# Holding a charged strand surface: a nanobody against ribosomal protein bL21

How does a small protein hold a surface where acids and bases sit side by side, with only a little greasy ground between them? Each charge needs an opposite partner, each apolar patch needs cover, and a partner placed for one charge may lie too close to another.

The target is bL21, a bacterial protein of the large ribosomal subunit. The binder is a nanobody, a single antibody domain with three variable loops, CDR1 to CDR3, on a framework. Every structure here is computed, and so is every effect on binding, judged from how a model scores the predicted interface; nothing is measured. Residues are numbered sequentially along each chain.

Target sequence: MTKYALVETGGKQYKFEAGKTYKIEKIAAEVGAEVVFDKILSLHNEENADFGTPYIQKAKIKATIVEQFKDKKIKIIKFKRRKHHLKTQGHRQLLTKIKVNTIEVK

Starting nanobody: EVQLVESGGGVVQPGGSLRLSCVASRIIVSKRIMAWYRQTPGNQRDWLATIFDDGRLGYADSVKGRFTVSRDNAKNTVYLQMNSLRPEDTALYYCRDFDNDYWGQGTLVTVSS

Modelled complex:
């Protein structure tokens, strides 16, 4: 029984467990849609790990888009033209909240 | 084992309405993420709408404003209310339980004049 998987998506690696939610790099999909992750680096149970070379071909992970954030505003202080001048600028970090539905291994 | 049974499909004129039902057994729909899909011949199934276990709703852009997903927990049933139907809505409609990847048999909707 797989306890968790290491998954590569958006240039980052995540530890996913079925039934749990995660904030990850934005995935362009509507809230309520399902996405599939197939770049699975390893599968782990209580006693064993199975590693891909680089990816496990027999596995995929299905997850639901729970929420799309455009909104963790991060103030960026900039020096601007002609003279050093502090400027507060809103900057959005694009994140997606997912729920891992299943880890499927064939 | 989980069973999902869709019903309510039929023939309707453009601009008409239908309500589809999905009766579930061996799961509690209010504790699952449930969704509706449709499929036309030769194409993959298209996601339409989702109702989350906490009651939040999600819709594909193609049906937003025309379709409404809901549920009746006492009857363990998920609904899809389809309004302002168009010929391109003609398809086989499925309900699905995301947590276990279970699908129903589908109910056919035909929109034609």
């Amino acid at each position: 029984m797989t306890k968790y998987a290491l998954v590569e998506t958006g240039g980052k690696q995540y530890k996913f467990e079925a039934g749990k939610t995660y904030k990850i790099e934005k995935i362009a999909a509507e809230v309520g849609a399902e996405v599939v992750f197939d770049k699975i680096l390893s599968l782990h149970n209580e006693e064993n790990a199975d590693f891909g070379t680089p990816y496990i071909q027999k596995a995929k992970i299905k997850a639901t888009i729970v929420e799309q954030f455009k909104d963790k505003k991060i103030k960026i202080i900039k020096f601007k033209r002609r003279k050093h001048h502090l400027k507060t600028q809103g900057h959005r970090q694009l994140l997606t909240k997912i729920k891992v539905n299943t880890i499927e291994v064939k | 084992e989980v069973q999902l049974v869709e019903s309510g499909g039929g023939v309707v004129q453009p601009g008409g309405s239908l309500r589809l039902s999905c009766v579930a057994s061996r799961i509690i729909v209010s504790k699952r993420i449930m969704a509706w899909y449709r499929q036309t011949p030769g194409n993959q199934r298209d996601w339409l709408a989702t109702i989350f276990d906490d009651g939040r709703l999600g819709y594909a852009d193609s049906v937003k404003g025309r379709f409404t997903v809901s549920r009746d927990n006492a009857k363990n049933t998920v609904y899809l209310q389809m309004n302002s139907l168009r010929p391109e809505d003609t398809a086989l409609y499925y309900c699905r339980d995301f947590d276990n990847d279970y699908w129903g048999q589908g109910t056919l909707v035909t929109v034609s004049s």

On the target, Glu30, Glu34 and Glu104 call for positive partners, and Lys62 and Lys99 for negative ones. Val31 and Val66 offer apolar surface, and Gly32 offers its backbone. In the starting model, the binder's Trp47 and Phe52 cover the apolar ground, while Lys64, Arg96, Asp99 and Asp101 pair with target charges.

Each variant below edits the running best and replaces it only if it comes out ahead.

## Leucine for Phe52, glycine for Arg56, phenylalanine for Tyr59

**Problem:** What if CDR2 is trimmed, with leucine in place of Phe52, glycine in place of Arg56 and phenylalanine in place of Tyr59?

**Solution:** The variant is expected to be a weaker binder, so the start remains the running best. Phe52 lies against the target's Val31, Gly32, Thr64 and Val66, Arg56 hydrogen-bonds to the backbone of Val66, and Tyr59 only grazes Glu30 and Val31. The model no longer settles on a trustworthy pose, so there are no new contacts to read. Glycine has no side chain to replace arginine's hydrogen bond, which may contribute.

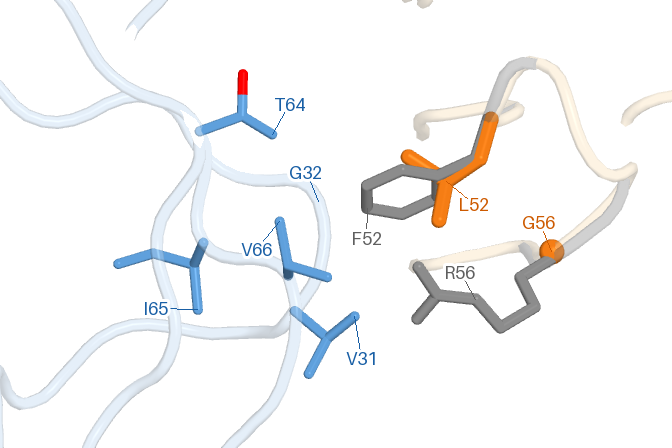
Leucine in place of Phe52 and glycine in place of Arg56, laid onto the earlier design's pose, with the old side chains gray, the new ones orange and the target's Val31, Gly32, Thr64, Ile65 and Val66 blue. Throughout, dashed lines are the polar contacts of just the one model drawn; a bond that most other predictions lack is treated as absent in the text.

## Arginine for Gly58

**Problem:** Gly58, also in CDR2, has no side chain. What does arginine in place of Gly58 do?

**Solution:** This variant comes out far behind in the prediction, and the running best stands. Gly58 makes only slight contact with the target's Val31, and with arginine there the model loses its confidence in how the two proteins meet. As the only edit, it carries the whole effect. The likely reason is size: a long side chain is put where there was none.

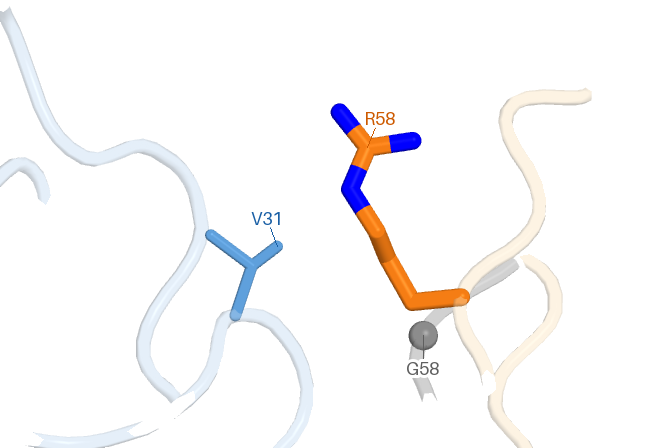
Arginine in place of Gly58, near the target's Val31.

## Leucine for Phe52, isoleucine for Gly58, leucine for Phe98

**Problem:** Can aliphatic side chains do the work here, with leucine in place of Phe52, isoleucine in place of Gly58 and leucine in place of Phe98 in CDR3?

**Solution:** Far behind again in the prediction, so nothing is carried forward. Phe52 covers Val31, Gly32, Thr64 and Val66 on the target, Gly58 touches Val31 lightly, and Phe98 rests on Glu34 and Thr64. No reliable pose replaces these contacts. Both leucines give up an aromatic ring, which may cost cover, but three edits together hide their separate shares.

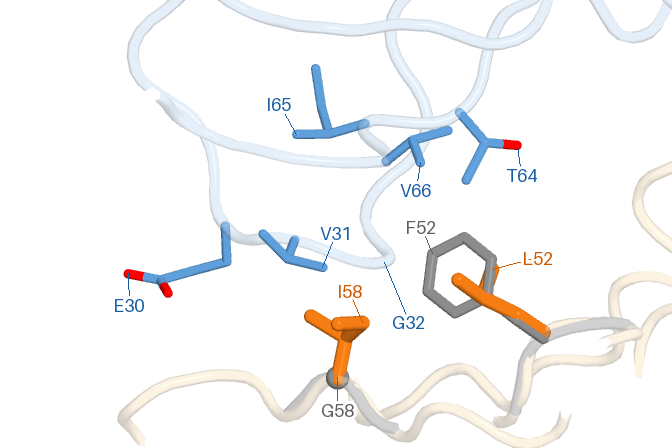
Leucine in place of Phe52 and isoleucine in place of Gly58, laid onto the earlier design's pose near the target's Glu30, Val31, Gly32, Thr64, Ile65 and Val66.

## Leucine for Thr50, tyrosine for Phe52, leucine for Phe98

**Problem:** Suppose position 52 keeps its ring: tyrosine in place of Phe52, with leucine in place of both Thr50 and Phe98. Does that hold?

**Solution:** The variant is expected to be a far weaker binder, and the running best is unchanged. Thr50, in CDR2, hydrogen-bonds to the backbone of the target's Gly32 and sits against that residue. Leucine's side chain cannot form such a bond, a plausible part of the loss. The contacts of Phe52 and Phe98 also become unreadable, because the predicted placement is unreliable.

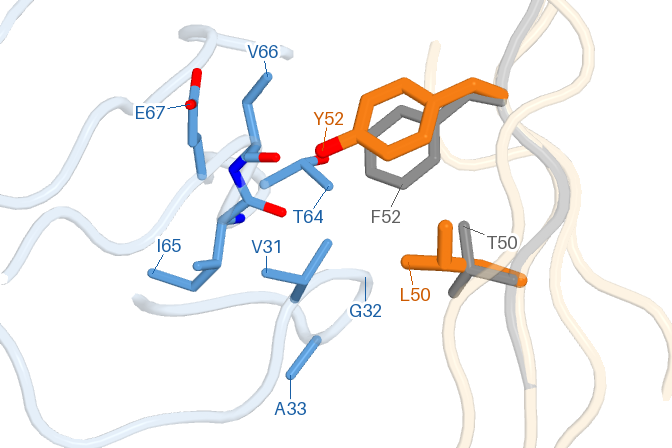
Tyrosine in place of Phe52 and leucine in place of Thr50, laid onto the earlier design's pose near the target's Val31, Gly32, Ala33, Thr64, Ile65, Val66 and Glu67.

## Tyrosine for Phe52, serine for Arg96, glycine for Asp99

**Problem:** How much does charge in CDR3 matter? Try serine in place of Arg96 and glycine in place of Asp99, along with tyrosine in place of Phe52.

**Solution:** In the prediction this comes out far behind, and the start is kept. Arg96 forms a salt bridge with the target's Glu34, though it also lies near the like-charged Lys62. Asp99 forms one with the target's Lys99. Neither serine nor glycine carries a charge, so losing both pairs probably hurts. The model offers no dependable pose to test that, and tyrosine 52 may share the blame.

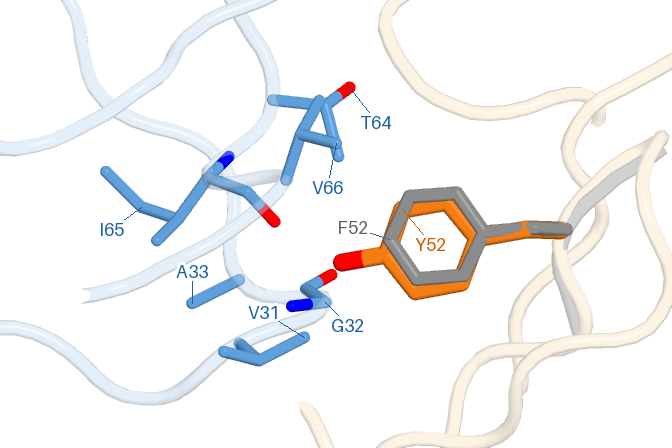
Tyrosine in place of Phe52, laid onto the earlier design's pose near the target's Val31, Gly32, Ala33, Thr64, Ile65 and Val66.

## Alanine for Thr50, tyrosine for Arg96, serine for Asp101

**Problem:** Could an aromatic ring stand in for a charge? Here tyrosine takes the place of Arg96, with alanine in place of Thr50 and serine in place of Asp101.

**Solution:** A far weaker binder is expected, and the running best holds its place. Before the edits, Arg96 pairs with the target's Glu34 and Asp101 with its Lys62, although Asp101 also sits near the like-charged Glu104. Thr50 bonds to the backbone of Gly32. Afterward the binding pose is too uncertain to read. The two neutral replacements in CDR3 cannot form salt bridges, a likely part of the cost.

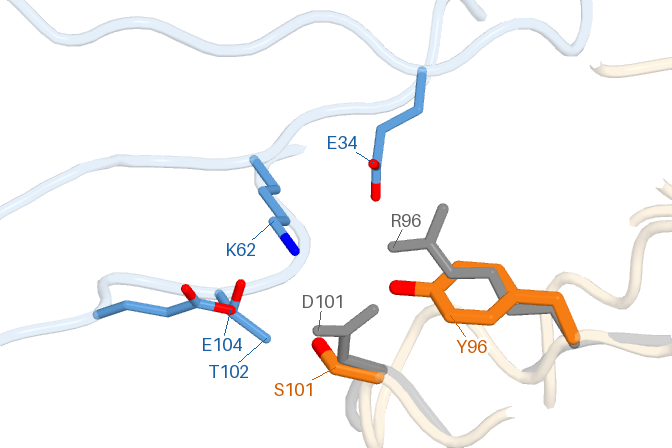
Tyrosine in place of Arg96 and serine in place of Asp101, laid onto the earlier design's pose near the target's Glu34, Lys62, Thr102 and Glu104.

## Aspartate for Ile28, isoleucine for Leu57, arginine for Phe98

**Problem:** What if CDR3 swaps a ring for a charge, with arginine in place of Phe98, while aspartate replaces Ile28 in CDR1 and isoleucine replaces Leu57 in CDR2?

**Solution:** This variant comes out ahead in the prediction and becomes the running best, with all three edits carried forward. Positions 28 and 57 have no steady target contact before or after. Phe98 rests on the target's Glu34 and Thr64; Arg98 stays against Glu34 and adds hydrogen bonds to Thr64 and to the backbone of Gly32. A polar side chain seems to suit this spot, though the edits arrive together and the gain cannot be assigned to one.

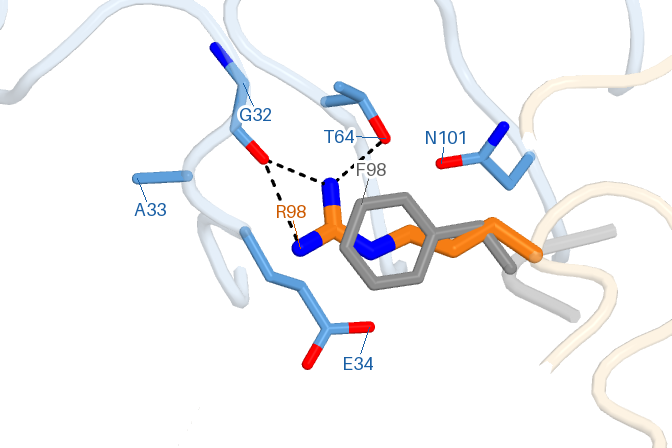
Arginine in place of Phe98, near the target's Gly32, Ala33, Glu34, Thr64 and Asn101.

## Histidine for Thr50, histidine for Gly58, lysine for Arg98

**Problem:** Is positive charge enough at position 98? Lysine goes in place of Arg98, with histidine in place of both Thr50 and Gly58.

**Solution:** The variant falls far behind in the prediction, and Arg98 stays. The contacts at stake are Arg98's with Gly32, Glu34 and Thr64, Thr50's with Gly32, and Gly58's light touch on Val31, all on the target. None can be traced afterward, for want of a confident pose. Histidine is much larger than glycine, so crowding at position 58 is one possible cause; lysine's own effect stays unknown.

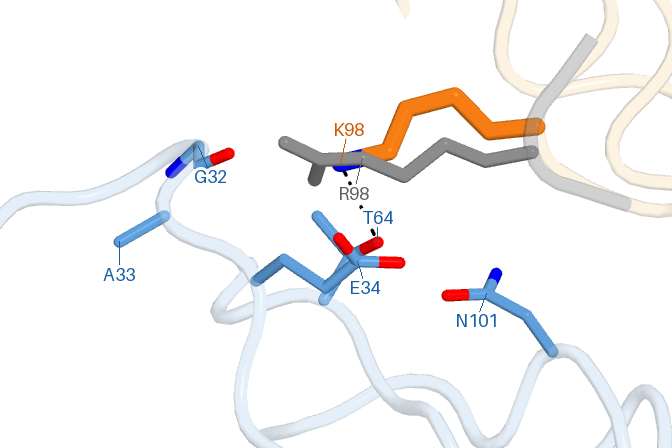
Lysine in place of Arg98, near the target's Gly32, Ala33, Glu34, Thr64 and Asn101.

## Isoleucine for Lys31, asparagine for Arg32, isoleucine for Arg98

**Problem:** What follows when positive charge is removed at three places, with isoleucine in place of Lys31, asparagine in place of Arg32 and isoleucine in place of Arg98?

**Solution:** It is expected to be a much weaker binder, so the running best does not move. Lys31 and Arg32, both in CDR1, have no steady contact with the target. Arg98 does, through Glu34, Thr64 and the backbone of Gly32. Isoleucine's side chain cannot hydrogen-bond, which may matter, but the interface is no longer predicted with confidence and the CDR1 edits cannot be excluded.

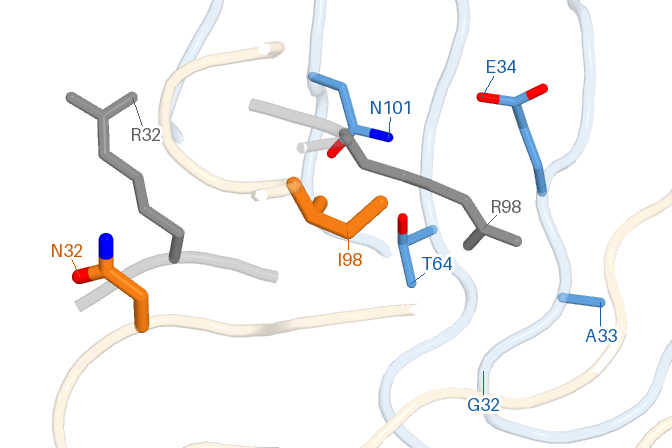
Isoleucine in place of Arg98 and asparagine in place of Arg32, near the target's Gly32, Ala33, Glu34, Thr64 and Asn101.

## Isoleucine for Asp28, asparagine for Arg32, phenylalanine for Arg98

**Problem:** Isoleucine in place of Asp28 and phenylalanine in place of Arg98 bring back two starting residues. What happens when asparagine also goes in place of Arg32?

**Solution:** Far behind, the prediction says, and neither reversal is kept. Phenylalanine gives up arginine's hydrogen bonds to the target's Thr64 and the Gly32 backbone. Yet the start has a readable pose with Ile28 and Phe98, and this variant does not. That casts some suspicion on asparagine 32, without proving it, since position 57 also differs from the start.

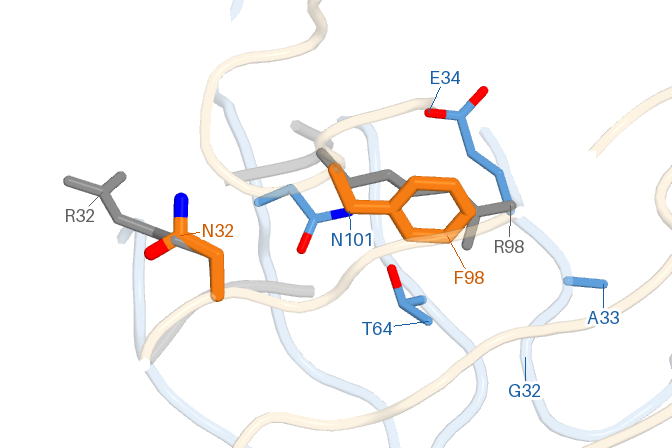
Phenylalanine in place of Arg98 and asparagine in place of Arg32, near the target's Gly32, Ala33, Glu34, Thr64 and Asn101.

## Tyrosine for Arg32

**Problem:** Now position 32 is edited alone. What does tyrosine in place of Arg32 change?

**Solution:** Almost nothing: the variant is expected to bind about as well as the running best, which is retained. Neither arginine nor tyrosine has a steady target contact here. Elsewhere, the salt bridge between the binder's Asp101 and the target's Lys62 disappears from the model. The contacts do not explain why that loss leaves the prediction level.

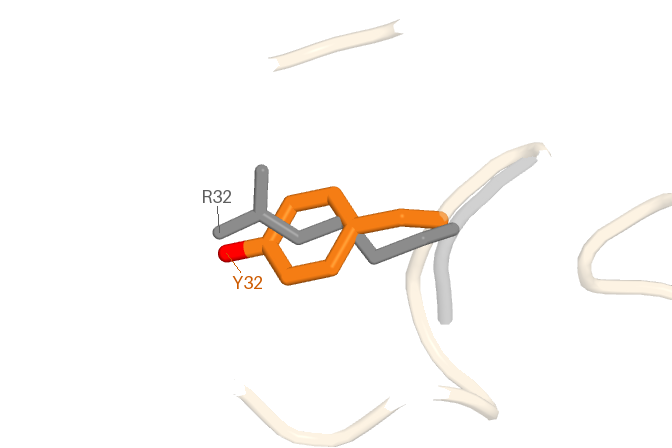
Tyrosine in place of Arg32, with no target residue close enough to be drawn.

## Threonine for Ile33, serine for Thr50, threonine for Asp99

**Problem:** Can small hydroxyl side chains serve in all three loops, with threonine in place of Ile33, serine in place of Thr50 and threonine in place of Asp99?

**Solution:** The prediction puts this variant far behind, and all three edits are dropped. Ile33, in CDR1, lies against the target's Thr64 and Lys99. Asp99 pairs with Lys99 and hydrogen-bonds to Asn101. Threonine has no charge to offer Lys99, a probable cost. Serine keeps the hydroxyl of Thr50, but with no trustworthy pose, whether it still reaches Gly32 is unknown.

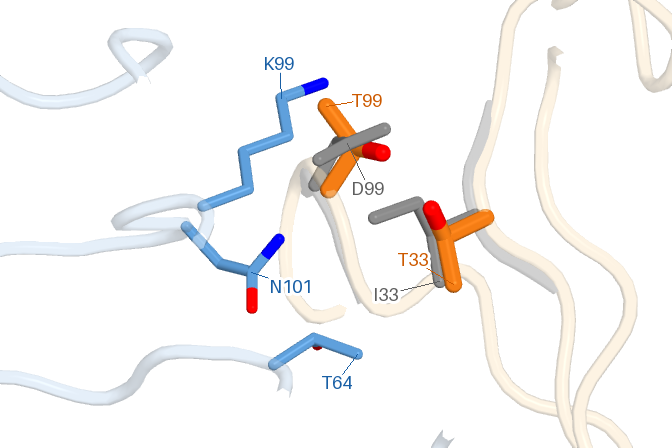
Threonine in place of Asp99 and threonine in place of Ile33, laid onto the earlier design's pose near the target's Thr64, Lys99 and Asn101.

## Serine for Thr50, tyrosine for Phe52, histidine for Tyr59

**Problem:** These CDR2 edits look mild: serine in place of Thr50, tyrosine in place of Phe52, histidine in place of Tyr59. Are they?

**Solution:** Not together. The variant is expected to be a far weaker binder, and the running best remains. Thr50 bonds to the backbone of the target's Gly32, Phe52 covers Val31, Gly32, Thr64 and Val66, and Tyr59 barely meets Glu30 and Val31. The model cannot place the new version confidently. Tyrosine brings a polar hydroxyl to partly apolar ground, which may count against it.

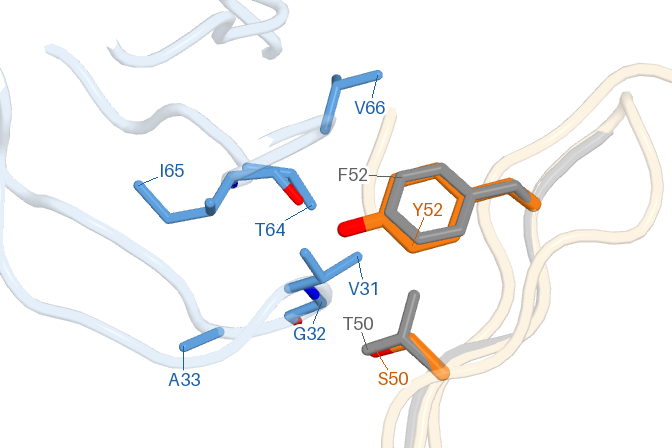
Tyrosine in place of Phe52 and serine in place of Thr50, laid onto the earlier design's pose near the target's Val31, Gly32, Ala33, Thr64, Ile65 and Val66.

## Arginine for Gly58, threonine for Tyr59, alanine for Asp99

**Problem:** What becomes of the interface with arginine in place of Gly58, threonine in place of Tyr59 and alanine in place of Asp99?

**Solution:** It comes out far behind in the prediction and is set aside, though this time the new contacts can be read. Arg58 lies against the target's Val31, and Thr59 just reaches Glu30. Ala99 loses the salt bridge with Lys99 and the hydrogen bond to Asn101, only brushing Asn101 and Thr102. Elsewhere Asp53 pairs with Lys99, Arg98 pairs with Glu34, and Asp61's backbone hydrogen-bonds to Glu30. These gains do not rescue the prediction; losing the charge at position 99 may weigh more, but the contacts alone do not settle it.

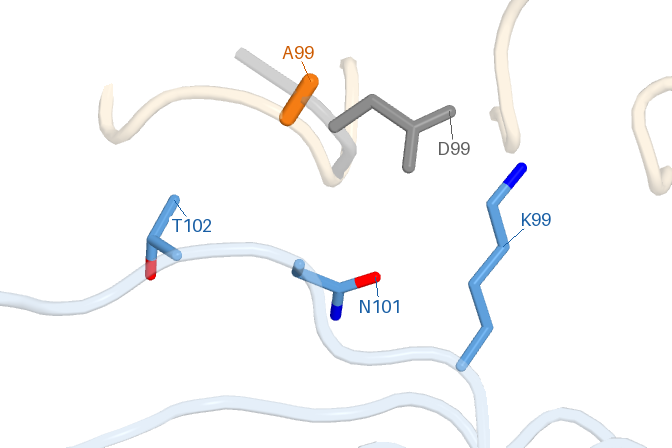
Alanine in place of Asp99, near the target's Lys99, Asn101 and Thr102.

## Asparagine for Phe52, isoleucine for Tyr59, histidine for Asp99

**Problem:** Polarity and greasiness trade places in CDR2: asparagine in place of Phe52 and isoleucine in place of Tyr59. Histidine also goes in place of Asp99. What results?

**Solution:** A far weaker binder, by the prediction, and no change to the running best. Phe52's cover over the target's Val31, Gly32, Thr64 and Val66 is at stake, as are Asp99's links to Lys99 and Asn101. The pose is again too doubtful to show what replaces them. Asparagine is smaller and polar, so it probably covers the valines poorly.

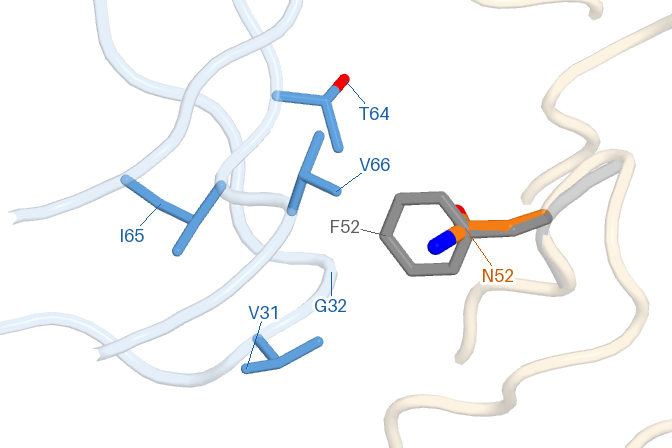
Asparagine in place of Phe52, laid onto the earlier design's pose near the target's Val31, Gly32, Thr64, Ile65 and Val66.

## Tyrosine for Arg56, arginine for Tyr59, histidine for Arg98

**Problem:** What if CDR2 exchanges its ring and its charge, with tyrosine in place of Arg56 and arginine in place of Tyr59, while histidine goes in place of Arg98?

**Solution:** The variant is expected to be a stronger binder and becomes the running best, all three edits included. Arg56 gives up its bond to the Val66 backbone; Tyr56 lies against the target's Val31 instead, where Trp47 now sits too. Arg59 touches Glu30 and Val31 as lightly as Tyr59 did. His98 keeps only the hydrogen bond to Thr64. Ile33 loses Lys99, and Asp101 comes near the like-charged Glu34. Added aromatic cover on Val31 may outweigh these losses, but no single edit can claim the gain.

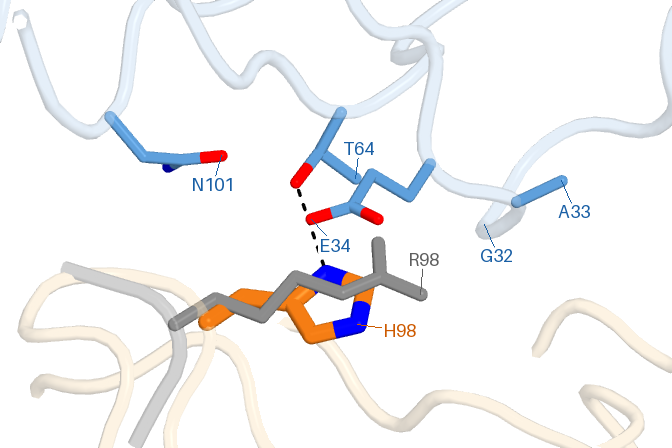
Histidine in place of Arg98, near the target's Gly32, Ala33, Glu34, Thr64 and Asn101.

## Glycine for Asn100

**Problem:** Asn100 sits in CDR3 beside Asp99. What does glycine in place of Asn100 do on its own?

**Solution:** It comes out ahead in the prediction and is the new running best. As a single edit, it owns the gain. The contacts do not explain it: asparagine and glycine alike make only a faint touch on the target's Thr102.

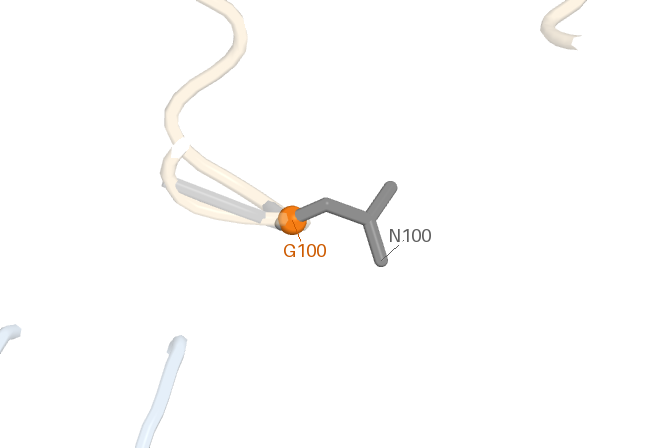
Glycine in place of Asn100, with no target residue close enough to be drawn.

## Threonine for Ile33, proline for Phe52, tyrosine for Asp99

**Problem:** One edit falls in each loop: threonine in place of Ile33, proline in place of Phe52 and tyrosine in place of Asp99. Does the interface survive?

**Solution:** The variant is expected to be a far weaker binder and is not carried forward. Ile33 rests on the target's Thr64, Phe52 covers Val31, Gly32, Thr64 and Val66, and Asp99 links to Lys99 and Asn101. With no pose to rely on, none of this can be followed. Tyrosine lacks aspartate's negative charge for Lys99, a likely contributor.

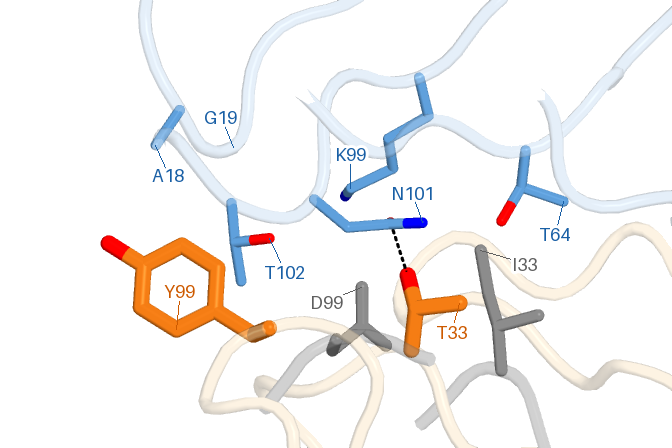
Tyrosine in place of Asp99 and threonine in place of Ile33, near the target's Ala18, Gly19, Thr64, Lys99, Asn101 and Thr102.

## The best design

The overall best is the variant with glycine at position 100, which also carries Asp28, Tyr56, Ile57, Arg59 and His98. It is expected to be a far stronger binder than the start, and its interface is predicted with confidence.

Final nanobody: EVQLVESGGGVVQPGGSLRLSCVASRIDVSKRIMAWYRQTPGNQRDWLATIFDDGYIGRADSVKGRFTVSRDNAKNTVYLQMNSLRPEDTALYYCRDHDGDYWGQGTLVTVSS

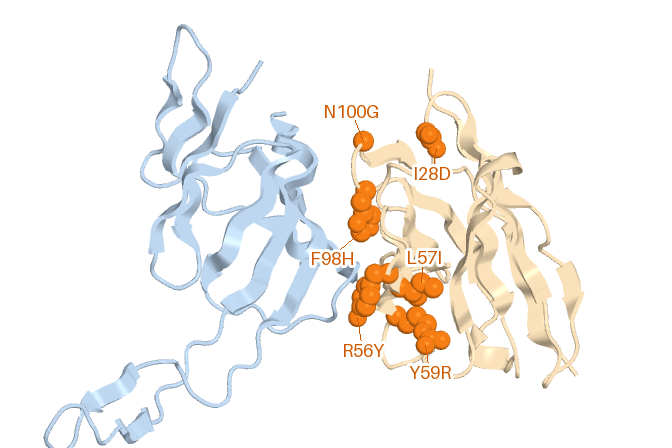
The whole final complex, with the target pale blue, the binder pale orange and the side chains that differ from the start shown as orange spheres.

## What this target wants from a binder

The predictions favor an apolar aromatic at position 52, over the target's Val31, Gly32, Thr64 and Val66. Leucine, tyrosine, asparagine and proline all fall behind there, though always alongside other edits. Trp47 covers neighboring ground and is never tested. Tyr56 adds cover on Val31 in a variant that comes out ahead.

They also favor keeping charges matched: Asp99 against the target's Lys99, Arg96 against Glu34, Asp101 against Lys62. Every replacement at these three positions arrives in a variant that falls far behind, but never alone. Lys64, opposite Glu30, is untested.

Thr50, which bonds to the Gly32 backbone, is best kept; even serine falls behind there, in company. Ile33 also looks worth keeping, since threonine loses both times, again with other edits.

At position 98, the variants that come out ahead carry a side chain that hydrogen-bonds to Thr64, first arginine and then histidine. Leucine, isoleucine and lysine appear only in losing combinations, so polarity is a lead, not a rule.

The clearest warning concerns position 58: avoid bulk. Arginine fails there alone, and isoleucine, histidine and arginine again fail in company. The clearest single gain is glycine at position 100, for reasons the contacts leave open.